# Side-chain edits in a minibinder against a Gilvibacter DUF192 protein

Target, a DUF192 domain-containing protein from Gilvibacter: MRRIIYCGFTLALLLSSCKDTSDANKSVTTTEISFTKEGDLTIVKPDSIGSIQIDIEVADNDYERQTGLMYRNSMEEKQGMLFIMDEERQQAFYMKNTRFPLDIIYVGSDQKVVSIQKNAQPLNTSSLPSGAPAKYVLELNGGLTDKWNIKPGDSLSWQIQ

Starting binder, 63 residues: DDDLFADPRIANNPEMRKFIRSKRDLKAKGELTLDDLMELAAYKREKGFTEQDIRKFIKKFLQ

Modelled complex:
């Protein structure tokens, strides 16, 4: 079985590690990876004041769960990535090859927030565990869970396009 | 599959089509691994496909 460390694989490094770049004096131009909206997600508070709606990309296969937001330079405030995991279990993400800070929100199969790894730092390969079983993971720009007061017990709902 | 090979960059490249078919054969046997998907993605990136192109292709490939 593939026990997969999501957000942790070095796919773009494999590409840069390939020696296909003969040293023909050309600078390697890194193409910016742009956000592609694949759905809408709403973060709903208990007692329903101040719901937050964002655009999401969806990582729901082994490739996408592995690569996540790696090698991206930024994401807009109202953008995020929703990971749909194969099983509800303890999850562990890391910031390998991830170049901007993230808040990592772990979510149970009941679609309620169970824990948050706040302000995960770029390029840090230390494991960031969920601490409780999670079926979904939402990644936002670092600091937004504080700004939007997102807490365990809040709910997520989404619609995939 | 016509949809999987519809992109002219794939349709007009016999070696790429052969490579993709080899990975599809692994999938049909239940032998496709994450490493195979990463290799497929790396191959397409080397050939100038964007990450958005690759993600769309992988979603279709796994259907």
């Amino acid at each position: 079985m593939r026990r997969i460390i999501y957000c942790g694989f070095t796919l773009a490094l494999l590409l840069s590690s390939c020696k296909d770049t003969s040293d023909a004096n050309k600078s390697v131009t890194t193409t910016e990876i742009s956000f592609t909206k694949e759905g809408d997600l709403t973060i709903v508070k208990p007692d329903s004041i101040g719901s937050i709606q964002i655009d999401i990309e969806v990582a729901d296969n082994d490739y996408e769960r592995q690569t996540g937001l790696m090698y991206r330079n930024s994401m807009e405030e109202k953008q995020g990535m929703l990971f749909i995991m194969d099983e509800e279990r303890q999850q562990a993400f890391y910031m390998k090859n991830t170049r901007f800070p993230l808040d990592i929100i772990y979510v149970g199969s009941d679609q309620k927030v169970v824990s948050i790894q706040k302000n995960a730092q770029p390029l840090n390969t230390s494991s960031l565990p969920s601490g409780a079983p999670a079926k979904y993971v939402l990644e936002l720009n670092g600091g937004l869970t504080d700004k939007w007061n997102i807490k365990p017990g809040d709910s997520l709902s989404w619609q995939i396009q | 599959d016509d949809d999987l090979f519809a992109d002219p960059r794939i349709a007009n490249n016999p070696e790429m089509r052969k490579f993709i078919r080899s990975k599809r054969d692994l999938k049909a046997k239940g032998e496709l691994t994450l490493d195979d998907l990463m290799e497929l993605a790396a191959y397409k990136r080397e050939k100038g496909f964007t990450e958005q192109d690759i993600r769309k292709f992988i979603k279709k490939f796994l259907q």

The site centers on a target helix bearing Asp62, Tyr63, Glu64 and Gln66. Beside it lie the acidic target residues Glu38, Glu57 and Asp60, and a stretch running from Thr29 to Thr36. The binder engages this surface with its fourth and fifth helices.

All structures and outcomes here are computed predictions, not measurements. Each variant is compared with the template, the best design up to that point.

## Around target Tyr63 and Glu64

The first variant combines Glu46Lys and Glu51Arg. Binder Glu46 has no stable target contact, while Glu51 lies against target Ile33 and hydrogen-bonds to Tyr63. Relative to the template, the pair sharply lowers predicted affinity. No reliable pose emerges. Reversing the charge at the interface position is the likelier cause, although neither edit is tested alone.

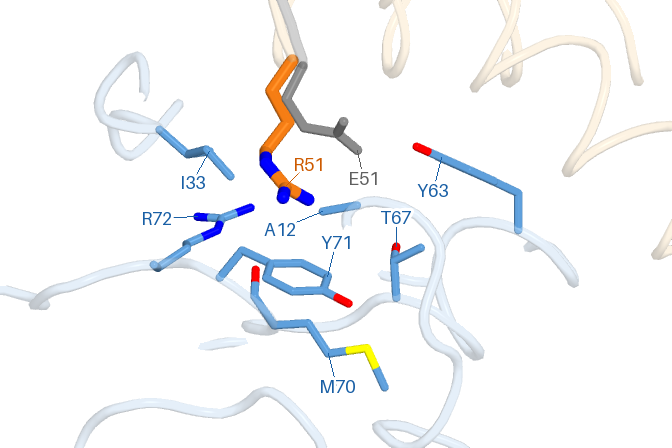
Glu51Arg overlaid on the template's pose near target Ile33, Tyr63 and Arg72, with the old side chain gray, the new one orange and target residues blue. Here and below, any dashes link polar atoms that lie close in one sampled model; some don't hold up in repeat predictions, and the text doesn't count them.

Leu37Glu replaces a binder leucine that rests against target Tyr63. Per the model, it probably weakens binding greatly. Glu37 still meets the ring, but the binder shifts, and its Arg45 and Glu51 lose their hydrogen bonds to Tyr63. A carboxylate may be poorly suited to this spot near target Asp62.

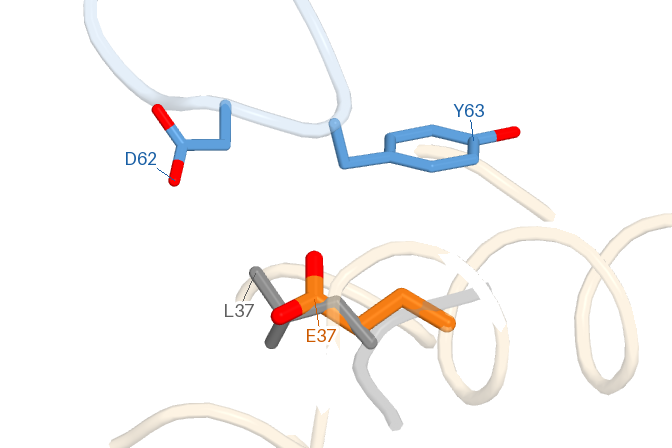
Leu37Glu beside target Asp62 and Tyr63.

The next variant carries Ala42Pro, Arg45Lys, Glu46Phe and Lys59Met. Binder Ala42 and Glu46 make no lasting contact, and Arg45 hydrogen-bonds to target Tyr63. Lys59 forms salt bridges with target Asp60 and Glu64 and bonds to the Val58 backbone. This variant's predicted affinity falls steeply. Its placement is uncertain. Proline may disrupt the fourth helix, and methionine cannot form the lysine's salt bridges.

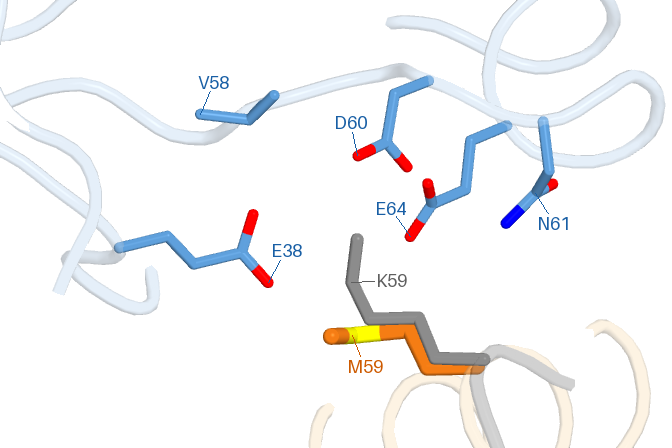
Lys59Met overlaid on the template's pose near target Val58, Asp60 and Glu64.

Arg45Phe, Glu51Asp, Ile54Leu and Lys59Arg together alter three binder residues that contact target Tyr63, plus the lysine paired with Asp60 and Glu64. Introducing them greatly decreases computed affinity. In a shifted pose, Phe45 and Asp51 miss Tyr63 and Leu54 only grazes it. Arg59 pairs with target Glu38 and Glu64, but not Asp60. Loosened packing around the tyrosine plausibly contributes.

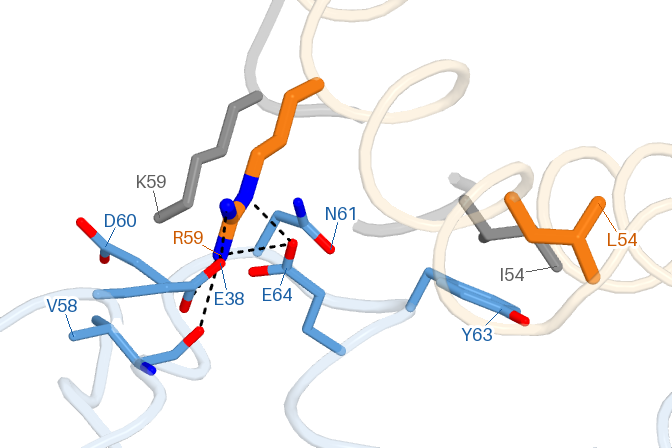
Lys59Arg and Ile54Leu with target Glu38, Asp60, Tyr63 and Glu64.

Arg45His is paired with Arg55Ile. Binder Arg45 bonds to target Tyr63, while Arg55 forms salt bridges with target Glu38, Glu57 and Glu64 and bonds to the Val58 backbone. Against the template, the pair lowers predicted affinity. The binder moves, His45 only brushes target Val28 and Tyr63, and Ile55 retains just a nonpolar contact with Glu64. The acidic cluster probably misses its positive partner.

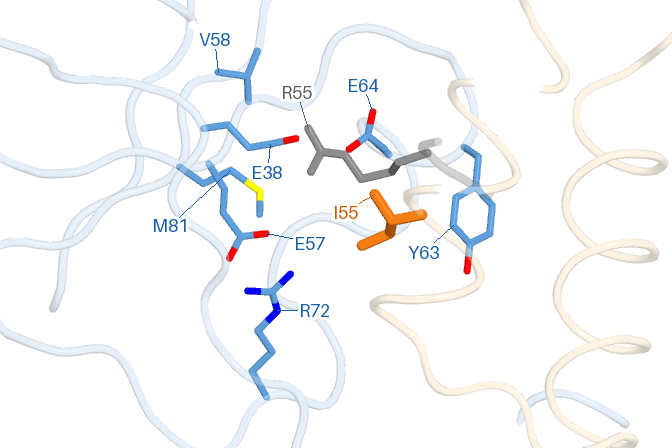
Arg55Ile among target Glu38, Glu57, Val58 and Glu64.

Arg55Phe changes that same salt-bridging arginine alone. The model suggests a large drop in affinity. It finds no dependable pose. An aromatic ring supplies neither the charge nor the hydrogen-bond donors that these carboxylates appear to need.

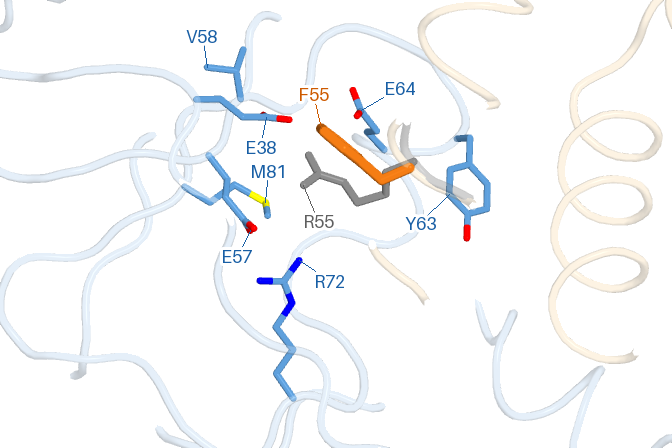
Arg55Phe overlaid on the template's pose near target Glu38, Glu57 and Glu64.

Arg45Met removes the binder arginine's hydrogen bond to target Tyr63. This variant's predicted affinity increases, and it becomes the template. Met45 has no consistent target contact, so the contacts do not explain the gain. The arginine's hydrogen bond is evidently dispensable.

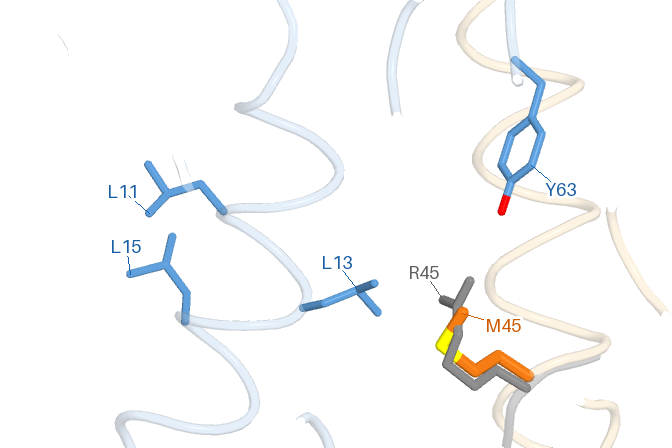
Arg45Met with target Leu11, Leu13, Leu15 and Tyr63.

## Helix packing from target Ile33 to Gln66

Asp35Glu, Glu51Val, Ile54Ala and Ile58Val come next. Binder Asp35 makes no stable contact, whereas the other three all touch target Tyr63, and Glu51 also meets Ile33. Introducing the set decreases modelled affinity. Val58 still reaches Tyr63, but Val51 keeps only Ile33 and Ala54 loses contact. Binder Lys59 also gives up a salt bridge it makes with target Glu38 in this template. The smaller side chains probably leave the tyrosine less well covered.

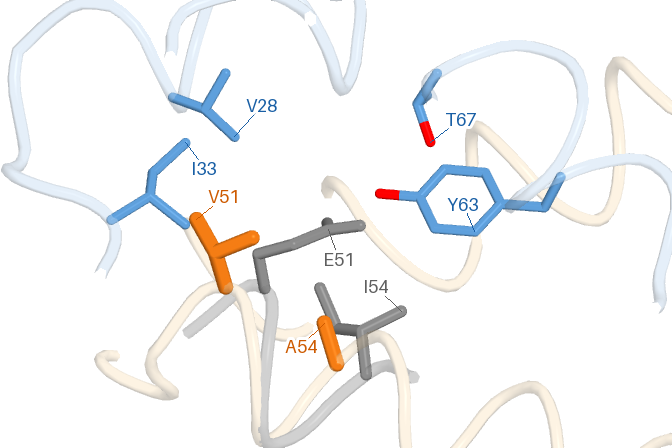
Glu51Val and Ile54Ala near target Ile33, Tyr63 and Thr67.

Another variant combines Leu34Ile, Leu37Lys, Glu39Gln and Ile58Ala. Binder Leu34 sits against target Asp62, Leu37 and Ile58 flank Tyr63, and Glu39 has no steady partner. Compared with the template, these edits strongly lower predicted affinity. Lys37 leaves Tyr63 for a salt bridge with Asp62, and Ile34 adds contacts with target Tyr6 and Gln66. The pose shifts, and binder Arg55 loses its bond to the target's Val58 backbone. The new contacts seem not to compensate for the displacement.

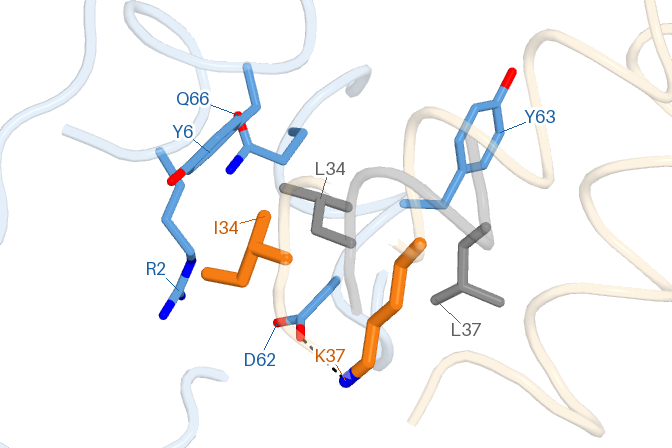
Leu34Ile and Leu37Lys near target Tyr6, Asp62, Tyr63 and Gln66.

Met38Phe replaces a binder methionine nestled against target Phe9, Tyr63 and Gln66. Per the model, it probably leaves affinity about the same, and it is not retained. Phe38 touches the same residues, suggesting that either large hydrophobic side chain can serve.

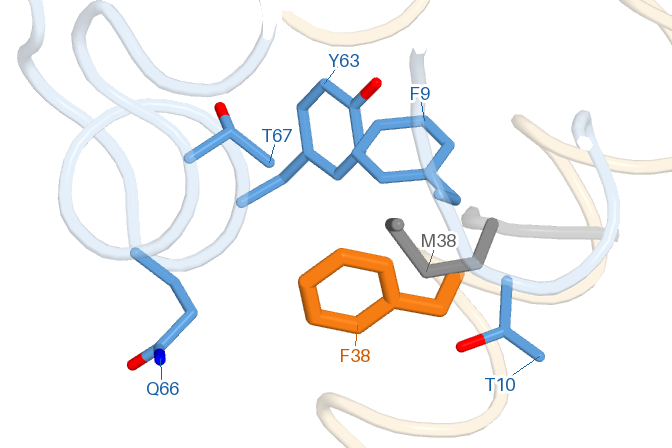
Met38Phe against target Phe9, Tyr63 and Gln66.

Glu51Leu is combined with Leu62Asn. Binder Glu51 touches target Ile33 and hydrogen-bonds to Tyr63, and Leu62 lies against target Asn61. The variant's computed affinity rises, and both edits enter the template. Leu51 settles among target Thr31, Ile33 and Tyr71, while Asn62 stays on Asn61. Binder Gln52 gains a backbone hydrogen bond with target Glu32 and another bond to Thr36. Leucine may fit this partly nonpolar patch better than a carboxylate, though its contribution is not isolated.

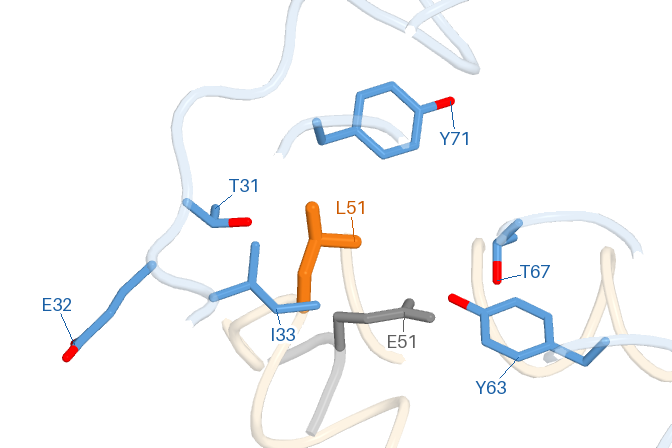
Glu51Leu among target Thr31, Ile33, Tyr63 and Tyr71.

## The interface rim and neighboring contacts

Lys44Met and Lys47Asn replace binder lysines with no stable target contact. Introducing them leaves predicted affinity essentially unchanged, and the template stands. Neither new residue engages the target, which probably explains the neutral result, although the pose shifts and binder Gln52 loses its backbone bond to target Glu32.

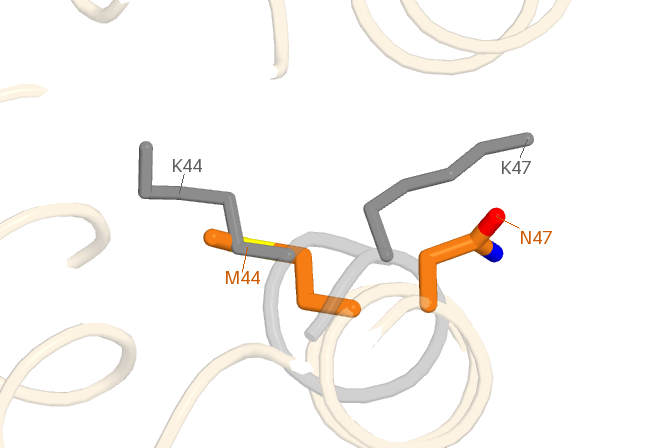
Lys44Met and Lys47Asn, with no target residue close enough to be drawn.

Leu34Phe, Ala41Pro, Leu51Ile and Ile54Glu all fall at contact positions. Binder Leu34 meets target Asp62 and Gln66, Ala41 and Ile54 meet Tyr63, and Leu51 occupies the Ile33 patch. With the template as baseline, the set markedly lowers predicted affinity. No trustworthy pose results. A proline within the helix and a charge against the tyrosine ring are both plausible causes.

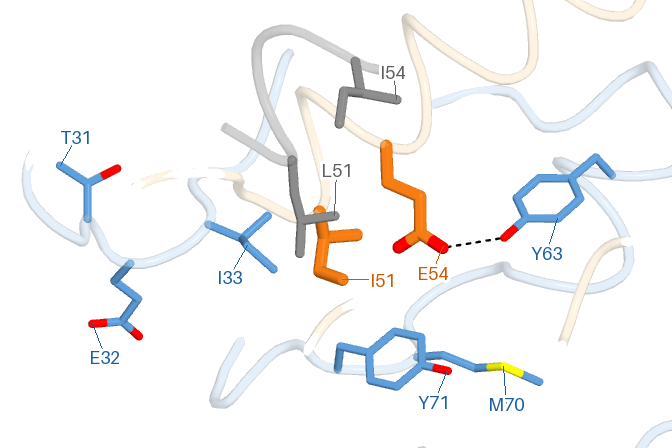
Leu51Ile and Ile54Glu near target Ile33, Tyr63 and Tyr71.

The next variant brings together Phe19Leu, Leu37Ser, Lys44Met and Phe61Leu. Of the original binder residues, only Leu37 has a steady contact, with target Tyr63. According to the model, the combination probably boosts affinity, and all four edits are carried forward. Ser37 hardly reaches Tyr63, and the other new residues make no stable contact. Binder Met38 regains contact with target Gln66, and Lys59 with the body of the Glu64 side chain. A small, uncharged residue at 37 may let its neighbors settle, but no single edit can be credited.

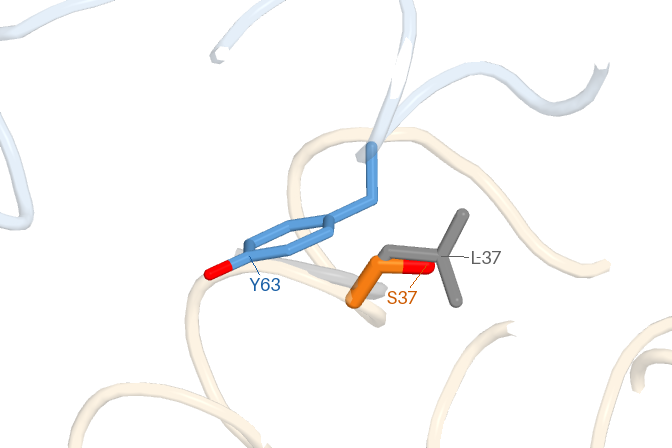
Leu37Ser beside target Tyr63, with the old binder overlaid on the new pose.

Ser37Ala accompanies Lys59Arg. Binder Ser37 skims target Tyr63, while Lys59 lies along target Glu38 and Glu64 and forms salt bridges with them and with Asp60. This variant's predicted affinity decreases sharply. Ala37 skims the ring much as serine does. Arg59 keeps the salt bridges but loses the close packing, and binder Met38 and Gln52 lose contact with target Gln66 and Ile33, respectively. Shape may matter as well as charge at 59, though the loss of the serine hydroxyl could also contribute.

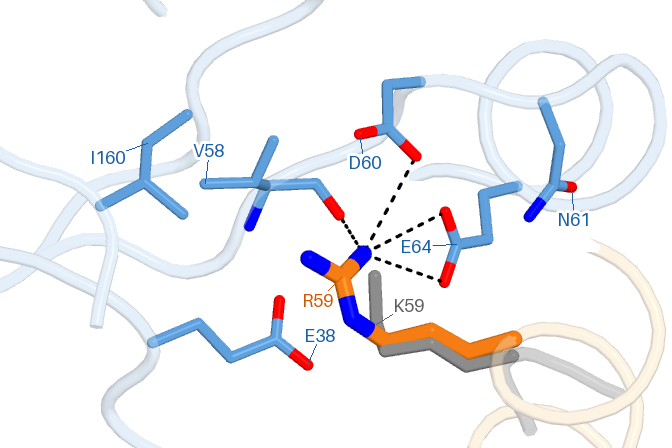
Lys59Arg among target Glu38, Val58, Asp60 and Glu64.

Ser37Ile and Asn62Ser alter the binder serine at the edge of target Tyr63 and the asparagine resting on target Asn61. Introducing them greatly reduces modelled affinity. The binder cannot be placed with confidence, so no contacts explain the loss. Bulk alone is an incomplete explanation, since earlier templates accommodate leucine at 37.

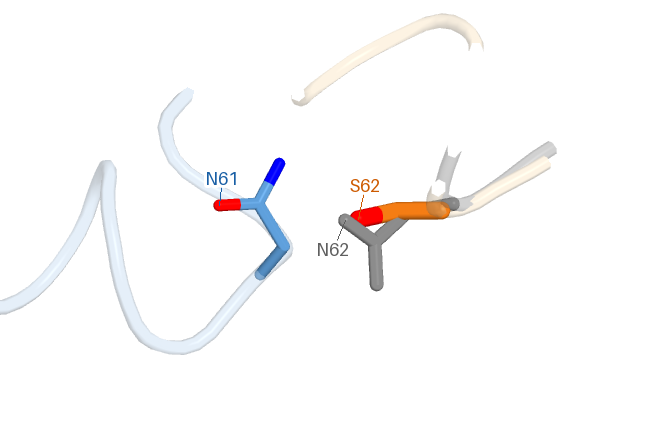
Asn62Ser beside target Asn61.

Asp35His is paired with Ala42Gln. Binder Asp35 has no lasting contact, and Ala42 lightly touches target Thr10 and Leu14. The pair keeps predicted affinity near the template's level and is not adopted. His35 remains unengaged, Gln42 brushes target Leu14 and Ser17, and binder Met45 gains contact with target Thr30. These peripheral positions appear to contribute little.

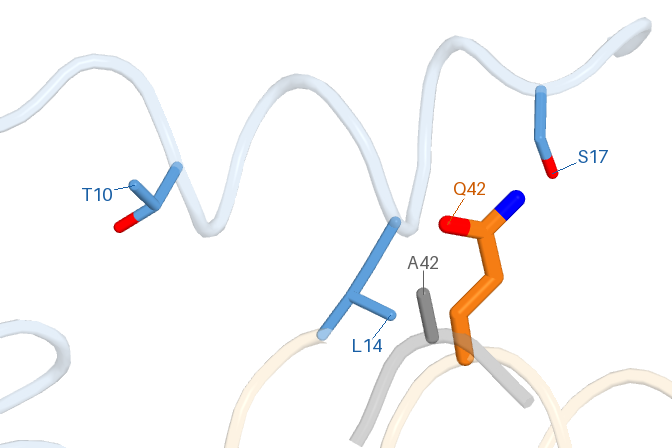
Ala42Gln near target Thr10, Leu14 and Ser17.

Asp3Glu, Glu15Asp and Arg24Gln change binder residues without stable target contacts, and the accompanying Leu51Glu replaces the leucine among target Thr31, Ile33 and Tyr71. Per the model, this set probably lowers affinity substantially. Glu51 recovers its hydrogen bond to Tyr63 but leaves Thr31 and Tyr71. The pose shifts, and binder Gln52 loses contact with Ile33. This fits a preference for leucine at 51, although the other edits could affect the binder's fold.

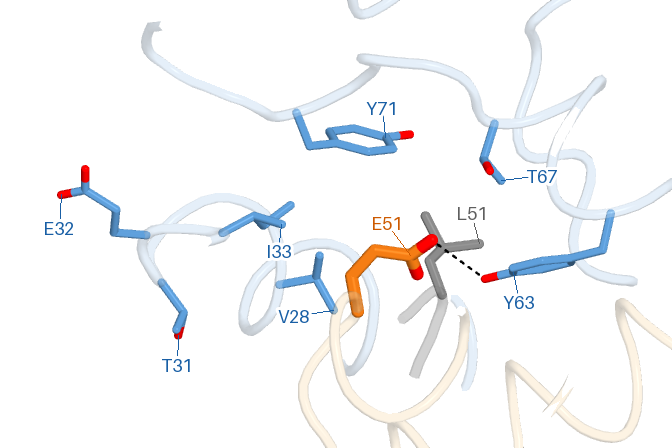
Leu51Glu with target Thr31, Ile33, Tyr63 and Tyr71.

## What the target favors

The best design carries Phe19Leu, Leu37Ser, Lys44Met, Arg45Met, Glu51Leu, Phe61Leu and Leu62Asn. Its predicted affinity is far above that of the starting binder, and its interface is modelled with confidence.

Final binder: DDDLFADPRIANNPEMRKLIRSKRDLKAKGELTLDDSMELAAYMMEKGFTLQDIRKFIKKLNQ

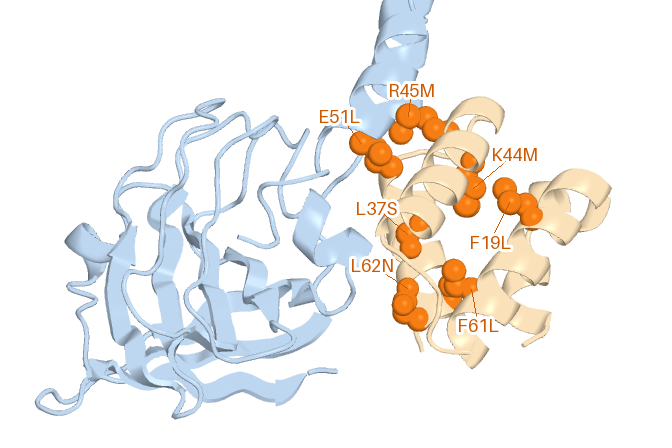
The final complex, with the target pale blue, the binder pale orange and the side chains that differ from the start as orange spheres.

The predictions favor nonpolar packing around target Tyr63, supplied by binder Met38, Ala41, Ile54 and Ile58, with Leu34 against neighboring Asp62 and Gln66. Phenylalanine serves about equally well at 38. At 45, methionine is preferred to arginine, and it touches target Leu14 in the final model.

The target's acidic cluster of Glu38, Glu57, Asp60 and Glu64 favors positive side chains, specifically binder Arg55 and Lys59. Both variants with arginine at 59 fare much worse, though each carries other edits. The patch formed by target Thr31, Ile33 and Tyr71 appears to suit binder Leu51, with Gln52 hydrogen-bonding to target Glu32, Ser34 and Thr36 alongside. Binder Ser37 and Asn62 belong to the best combination, but their individual value is unresolved.

The clearest changes to avoid are glutamate at binder position 37 and phenylalanine at 55, each of which causes a large predicted loss alone. Combined edits also argue against charge at 51 or 54, lysine at 37, removing the charge at 59, shrinking Ile54 and Ile58 together, and placing proline in the fourth helix.